The target was a carrier domain-containing protein from Actinomycetes.

Target sequence: MPQHDTRPEPDHQRVEDTVLDLLAEILYVERDTVRSDTEFTAQGLDSILAVEYLAQVHEALGVKVTLEELHDLGTPGALAARVRQAPAGTGAGHGPHREGREGAV

Starting nanobody, numbered sequentially along the chain: QVQLVESGGRLVQTGGSLRLSCAASGDTDHIGIPGWFRQAPGKEREFVAAIMWDADFTYYADSVAGRFTISRDNAKNTVALQMNSLKPEDTAIYYCAALGRRQGGRPEYYWGQGTQVTVSS

Folding the sequences together gives this model.
């Protein structure tokens, strides 16, 4: 039972790195131009690019995030934090409303 | 070059249903993510739904989730939007759109000319 400040393991850093790597790839920009603390829309992520981006996030990290949730999160850093809170697979089980299979988380 | 043509827009009553279709032609192998947007009078164009051409991922705006269903038929190069439980606030011009596949650069958008949907009280 360590009570010390056990920082989250390298997977926290890996999640944020993955979120930023995917964003740079989707936007077709150099990796060092994307920022974790800048709004997705200010970095050029529009709604359809966001669809592709979120699909790649789901494939890489196992978490399904809705477009509304992405807009509410606002930044890659917030998305990374949200992904860490939802272990792999949990988003796939949350049904959207009646007809869609996609939805929150 | 991809051309998108919408069809199916018309006047329907509140609570009704309507199916829109979008036919793609030209270099359809370049379609990556087709979808639908809409623009109501005096408002900005807003996202409605999208589907990946090669995967079973669909995305919906919260305002339509549970009421609208997007689907695709790759053999016919078509994308459809089934709209149920329609409300007056769904009144808009509906545009078919597609984001092209990535081919070593920023993918291009393709847009249709729109089809009018009017939902009456």
């Amino acid at each position: 039972m360590p009570q010390h400040d056990t920082r989250p393991e390298p997977d926290h850093q890996r999640v944020e790195d993955t979120v930023l790597d995917l964003l740079a790839e989707i936007l077709y920009v150099e990796r060092d131009t994307v920022r974790s603390d800048t709004e997705f829309t200010a970095q050029g992520l529009d709604s359809i690019l966001a669809v592709e981006y979120l699909a790649q996030v789901h494939e890489a990290l196992g978490v399904k995030v809705t477009l509304e949730e992405l807009h509410d999160l606002g930044t890659p850093g917030a998305l990374a934090a949200r992904v860490r809170q939802a272990p792999a697979g949990t988003g796939a089980g949350h049904g959207p409303h009646r007809e869609g299979r996609e939805g929150a988380v | 070059q991809v051309q998108l043509v919408e069809s199916g827009g018309r006047l329907v009553q509140t609570g009704g249903s309507l199916r829109l279709s979008c036919a793609a032609s030209g270099d359809t192998d370049h379609i990556g993510i087709p979808g639908w947007f809409r623009q109501a009078p005096g408002k900005e164009r807003e996202f409605v739904a999208a589907i990946m051409w090669d995967a079973d991922f669909t995305y919906y705006a919260d305002s339509v989730a549970g009421r609208f269903t997007i689907s695709r038929d790759n053999a016919k190069n078509t994308v459809a939007l089934q709209m149920n439980s329609l409300k007056p606030e769904d009144t808009a011009i509906y545009y078919c759109a597609a984001l092209g596949r990535r081919q070593g650069g920023r993918p291009e958008y393709y847009w249709g000319q729109g089809t009018q949907v009017t939902v009456s009280s």

All structures and outcomes described here were computed by structure prediction, and none was measured in an assay.

The first round combined T58A in the binder's CDR2 with Y109F in CDR3. In simulations of the complex, this variant was predicted to bind about as favorably as the starting design, which was kept. T58 had only grazed target K64, so alanine gave up little. Phenylalanine, lacking tyrosine's hydroxyl, lost the hydrogen bond and packing with target D46 but still lay against I48.

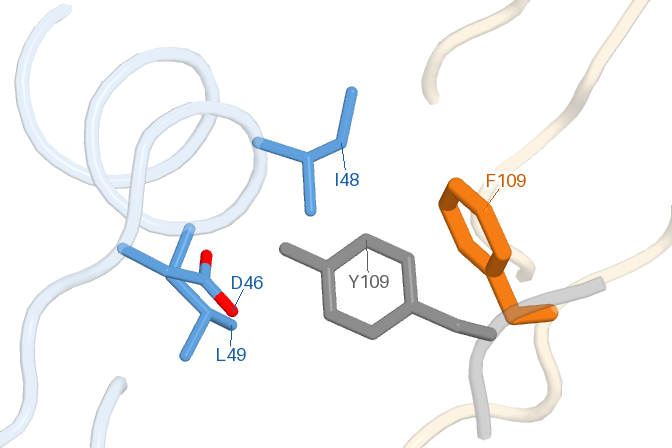
Y109F beside target D46, I48 and L49, with the old side chain in gray, the new one in orange and target residues in blue. Dashes in these pictures mark polar contacts in a single prediction; the text follows the consensus of the predictions, so the two can differ.

After F57Y in CDR2 and Y109S, the binder was predicted to hold the target about as tightly as the starting design, which again stayed. Y57 kept contact with target H58 but left A55, against which binder Y59 now rested. The small S109 lost target D46 and scarcely reached I48, suggesting that the interface depended little on this ring.

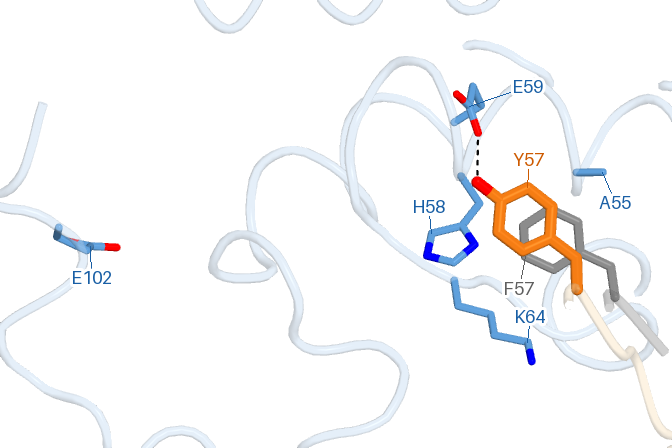
F57Y with target A55, H58, E59 and K64.

For the variant carrying I33W in CDR1 and P107S in CDR3, computed affinity declined. I33 had fitted against target I48, V51 and E52, while P107 had brushed L49. The variant could not be placed reliably on the target, so its contacts were unknown. Tryptophan may have been too bulky for the space isoleucine filled, although the loss of proline could also have loosened CDR3.

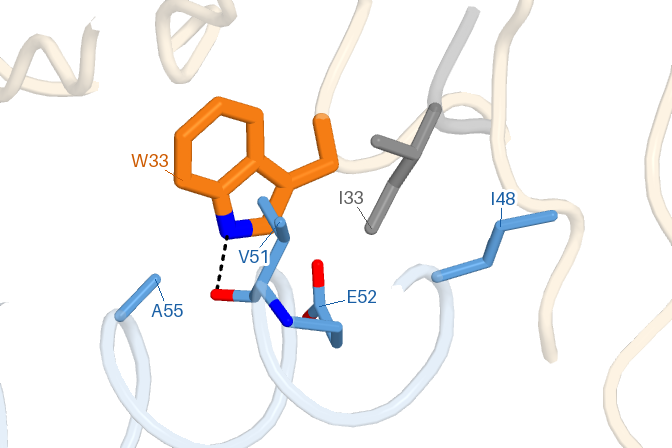
I33W with target I48, V51, E52 and A55.

Y109H, modelled alone, was expected to bind about as favorably as the starting design and was not retained. Histidine, also a ring capable of hydrogen bonding, preserved the bond to target D46 and lay against I48 and L49. Binder R106 added a hydrogen bond to the backbone of target L27, without evident benefit.

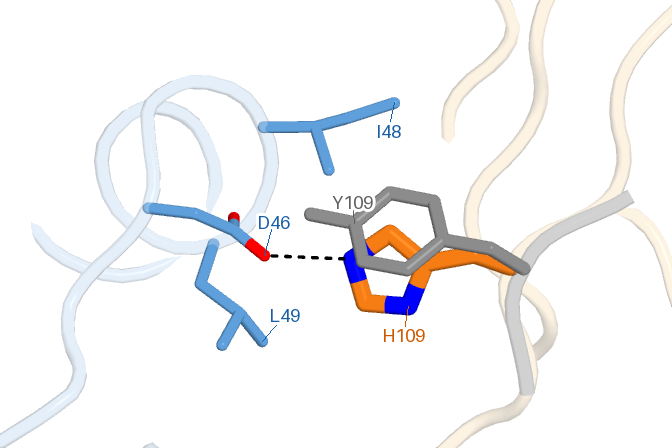
Y109H with target D46, I48 and L49.

After P34R in CDR1, the binder was predicted to hold the target far more tightly, and this became the best design so far. Neither proline nor arginine made lasting contact with the target, so the effect appeared indirect. The binder settled differently, and in CDR3, R101 took over from R102 against target I26 and E52, including the hydrogen bond to the I26 backbone. The edit may have changed how the neighboring loops were supported, although the exchange of contacts did not itself explain so large a gain.

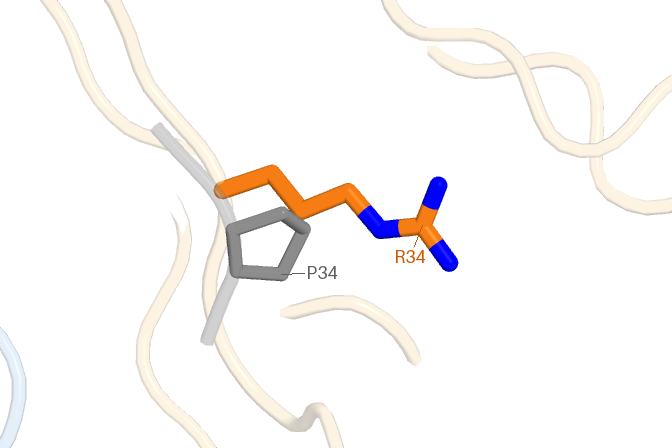
P34R, with no target residue near enough to be drawn.

With G105V and Y109L, both in CDR3, predicted affinity fell below that of the P34R design. Valine, like glycine, only skimmed target Y28. Leucine retained target I48 but lost D46 and L49, and the binder moved, with its G104 forming a backbone hydrogen bond to target Y28. Since other replacements of Y109 had been tolerated, restricting the flexible glycine was a plausible cause, but the edits were not separated.

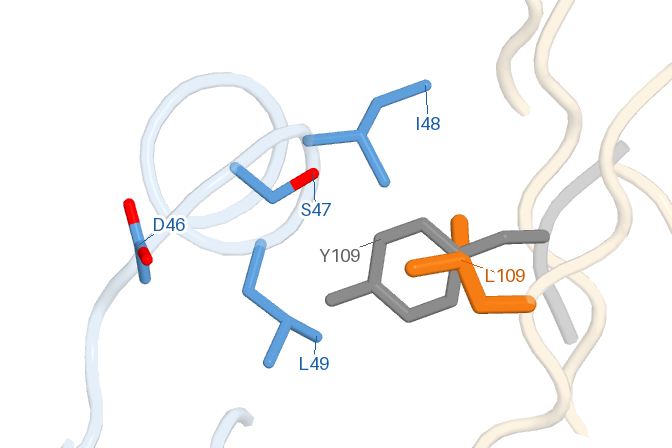
Y109L with target D46, S47, I48 and L49.

In simulations, the A98P variant was predicted to bind far less favorably than the best design so far. This position at the base of CDR3 had no persistent target contact before or after. Nevertheless, the binder repositioned: its L99 left target L49 and its R101 left I26, while R102 regained a salt bridge with target E52. Proline constrains the backbone and lacks an amide hydrogen, so it probably distorted the footing of the loop.

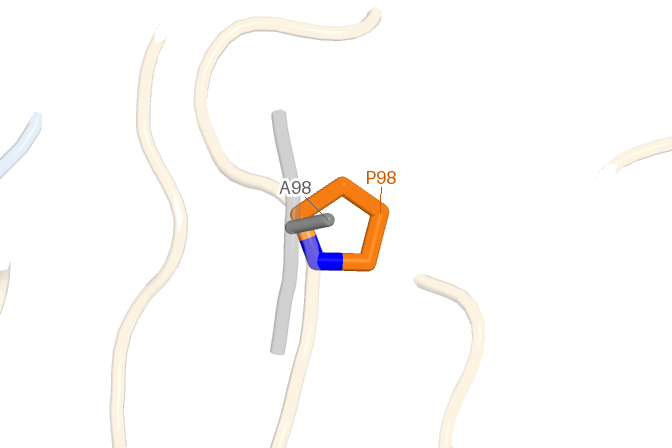
A98P, with the old binder laid onto the new pose and no target residue close enough to show.

After A98W and G105M, the modelled hold on the target was also far looser. Tryptophan made only glancing contact with target I48, and methionine engaged Y28 no more than glycine had. The contacts did not explain the loss. Added bulk may have disturbed CDR3 itself, consistent with position 98 needing a small, unconstraining residue.

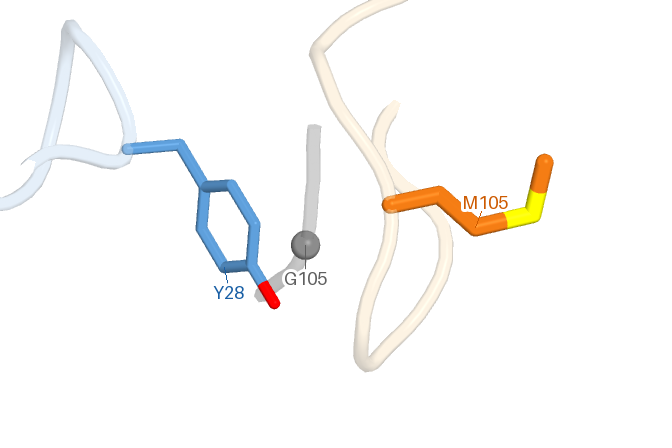
G105M beside target Y28.

For A50R in CDR2 with L99K in CDR3, predicted affinity dropped sharply, and no dependable arrangement of the complex emerged. A50 had sat against target V51, and L99 against I48 and L49. Both edits put long, charged side chains where nonpolar surfaces had met. Burying such charges is costly, which could account for the outcome, although their shares remained unknown.

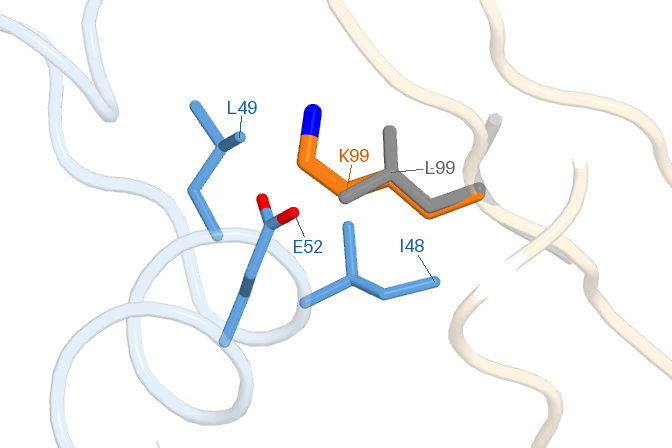
L99K, with the variant laid onto the earlier design's pose, beside target I48, L49 and E52.

The L99F and G105N variant was computed to bind less favorably, leaving the P34R design in place. Phenylalanine kept target I48 and L49 and reached E52, and asparagine rested against Y28, while binder Y109 lost its packing with target D46. The added contacts thus brought no advantage, perhaps because the larger residues fitted the loop less comfortably.

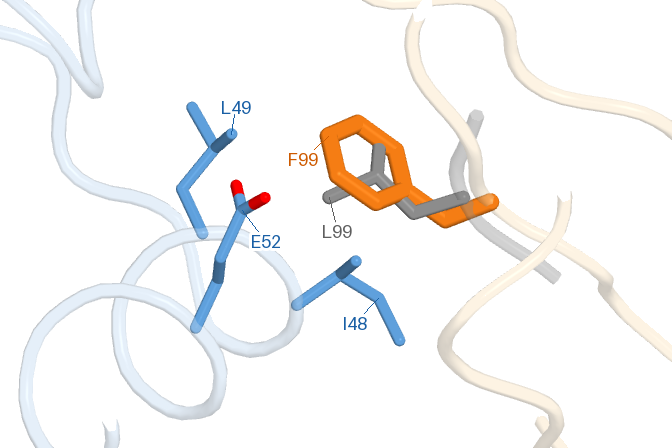
L99F with target I48, L49 and E52.

After F57L and R106P, the binder was predicted to hold the target more tightly, and both edits joined P34R in the best design so far. As the binder adjusted its position, L57 lay against target A55, whereas F57 had contacted H58. P106 maintained arginine's contact with target Y28. Leucine may have suited the helix surface better, or proline may have steadied CDR3 beside the aromatic ring, but neither edit was tested alone.

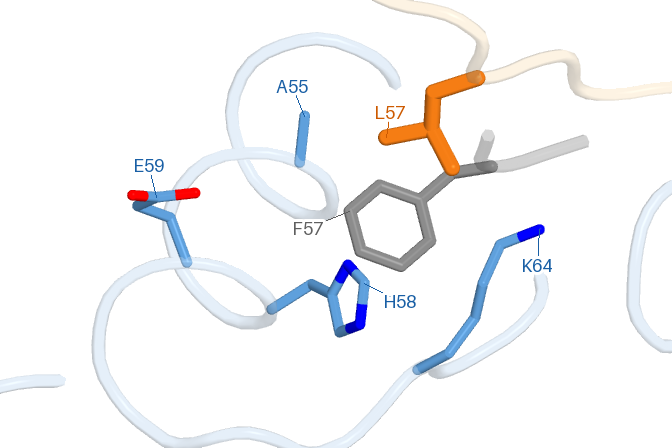
F57L with target A55, H58, E59 and K64.

When Y109F was made alone in this new background, computed affinity held steady, and tyrosine was kept. The binder moved, and phenylalanine lost target D46 while remaining against I48 and L49. This isolated edit indicated that the hydrogen bond to D46 was dispensable.

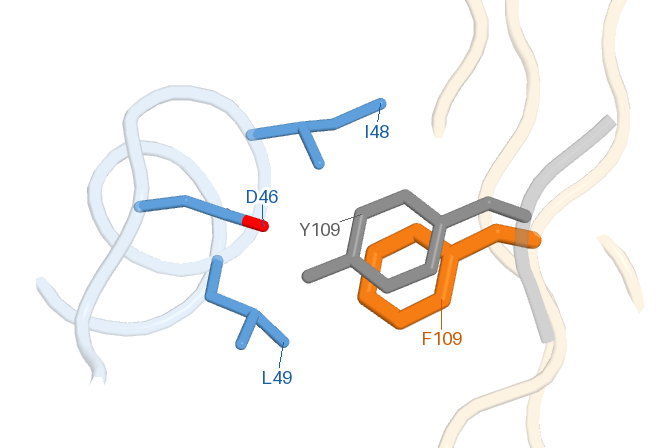
Y109F with target D46, I48 and L49.

In simulations, the variant with T58D and R101N was predicted to bind far less favorably than the best design so far. R101 had formed a salt bridge with target E52 and a hydrogen bond to the I26 backbone, lying against both residues. The short, neutral asparagine only grazed E52, and the binder shifted. D58 still brushed target K64 but no longer E102. Losing arginine's reach and charge was the likelier cause, although the new negative charge may have contributed.

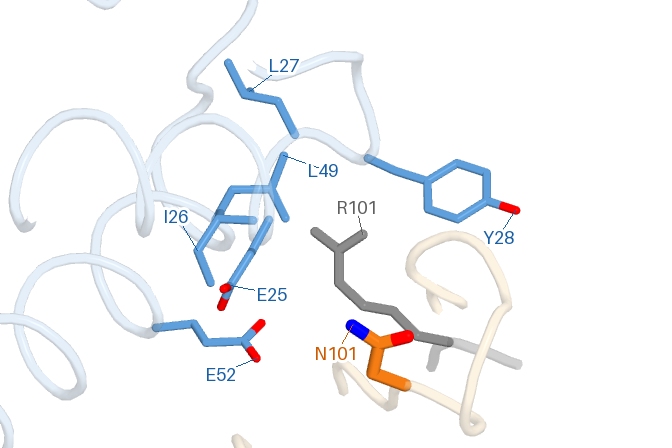
R101N with target E25, I26, Y28, L49 and E52.

After T58G and P106N, the predicted hold was about as tight as that of the best design so far, which was retained. Glycine gave up threonine's marginal contacts with target K64 and E102, while asparagine stayed against Y28. In the adjusted complex, binder M52 gained contacts with target V51 and E52. Position 106 therefore did not appear to require proline.

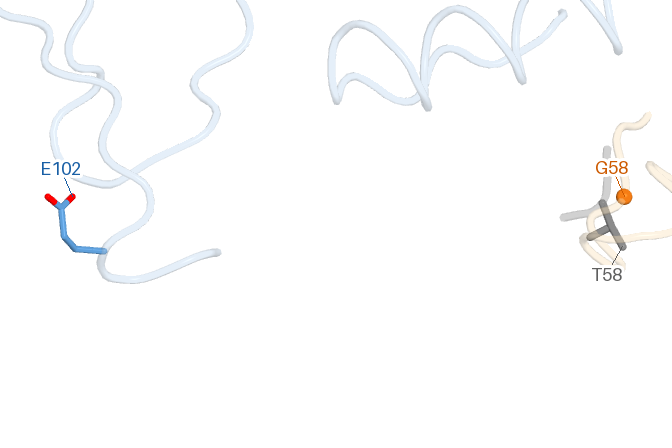
T58G near target E102.

For G32K in CDR1 with M52T in CDR2, predicted affinity improved, and both edits were carried forward. G32 had made no sustained target contact, whereas lysine just reached target E52. Methionine had rested against target A55, and the smaller threonine lightly touched V51 and A55. A positive charge near the glutamate, or less crowding over the helix, might have helped, but such faint contacts could not establish which.

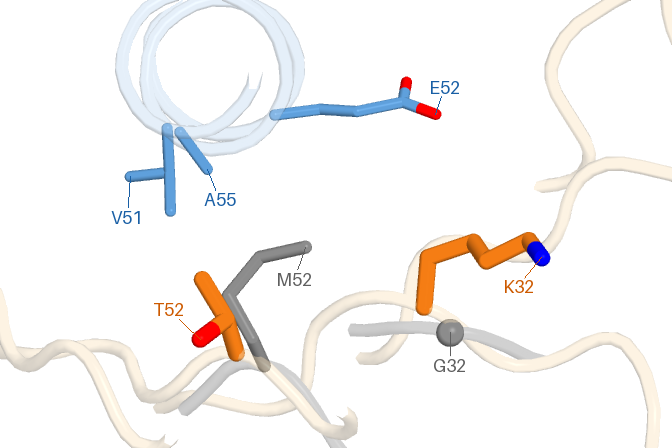
M52T and G32K with target V51, E52 and A55.

The K32Y variant was predicted to bind less favorably than this new best design. Tyrosine brushed target E52 as lysine had, but binder Y59 lost contact with target L67. Lysine was thus preferred to tyrosine, plausibly because its charge attracted the glutamate without needing close contact.

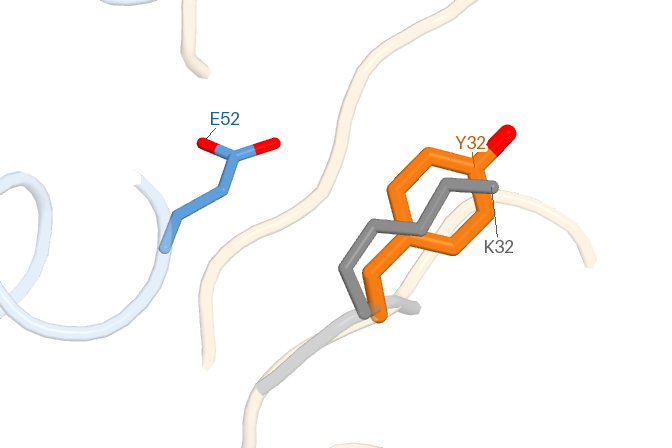
K32Y beside target E52.

After Y59F in CDR2 and L99F, the binder was predicted to hold the target far more loosely. F59 kept target V51, L54 and L67 but lost K64 and the hydrogen bond to the A55 backbone. F99 met the same target residues as leucine, while binder R101 lost its packing against target E52. The missing hydroxyl probably mattered, although L99F had already appeared in one losing pair and could have shared the cost.

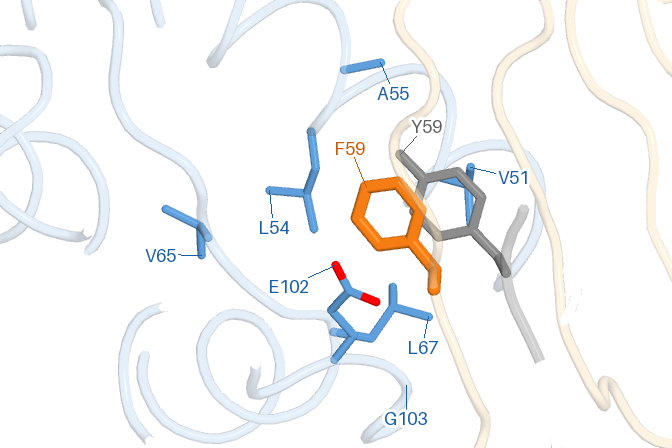
Y59F with target V51, L54, A55, V65 and L67.

For Y59W with R101F, computed affinity declined. Tryptophan hydrogen bonded to the backbone of target V65 instead of A55 and lost L67. F101 lay against target I26, L49 and E52 but could form neither arginine's salt bridge nor its hydrogen bond. Binder L99 also left target E52, while G104 gained a backbone hydrogen bond to target Y28. Aromatic packing apparently did not make up for the original polar interactions.

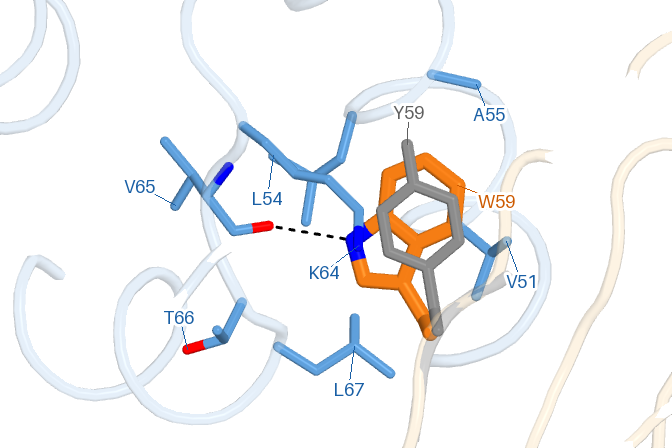
Y59W, with the old binder laid onto the new pose, beside target V51, L54, A55, K64, V65 and L67.

In simulations, the variant with G104D and P107V, both in CDR3, was expected to bind less favorably than the best design so far. D104 formed a backbone hydrogen bond to target Y28, which glycine had only skimmed, and valine preserved proline's contact with L49, but binder L99 lost target E52. Replacing glycine and proline may have altered the loop's shape, and aspartate added negative charge near an acidic surface.

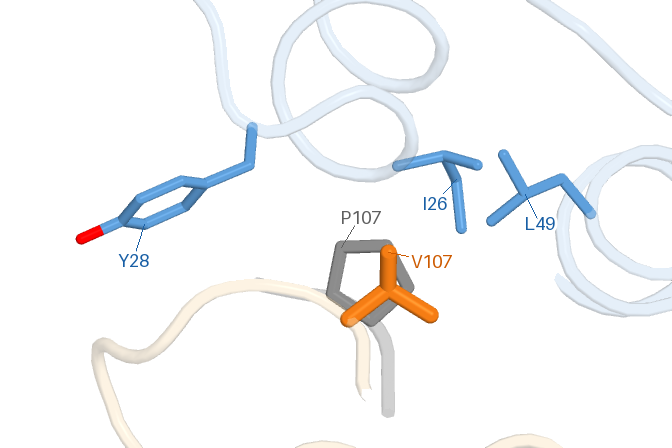
P107V with target I26, Y28 and L49.

The best design overall carried G32K, P34R, M52T, F57L and R106P. It was predicted to bind far more favorably than the starting nanobody, with a confidently modelled interface.

Final sequence: QVQLVESGGRLVQTGGSLRLSCAASGDTDHIKIRGWFRQAPGKEREFVAAITWDADLTYYADSVAGRFTISRDNAKNTVALQMNSLKPEDTAIYYCAALGRRQGGPPEYYWGQGTQVTVSS

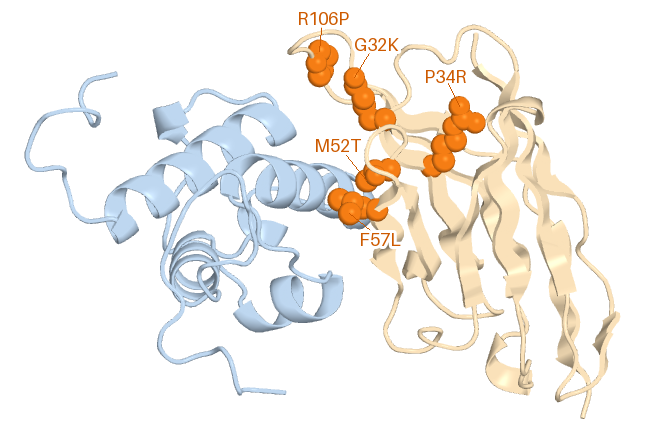
The final complex, with the target in pale blue, the binder in pale orange and side chains differing from the start as orange spheres.

Taken together, the predictions favored a nonpolar cover for the target's helical patch of I48, L49, V51, L54, A55 and L67. The binder supplied this through aliphatic I33, L57 and L99, small A50, P107, and framework F37 and F47, the last two never varied. Two binder side chains combined packing with polar bonds: Y59, which reached the backbone of target A55, and R101, which engaged target E52 and the I26 backbone. Every variant replacing either fared worse, though always with a second edit. Lysine was preferred to tyrosine at binder position 32, near target E52, and arginine was strongly preferred to proline at position 34, despite making no lasting target contact.

Binder positions 58, 106 and 109 appeared more permissive, and the hydrogen bond to target D46 was not required. The predictions argued most directly against proline at position 98. On the weaker evidence of paired edits, they also discouraged bulky rings at 33, 98 and 99, charged residues at 50 and 99, and replacement of G104, G105 or P107. They favored keeping the shape of CDR3 and a close nonpolar fit over adding larger side chains for extra contact.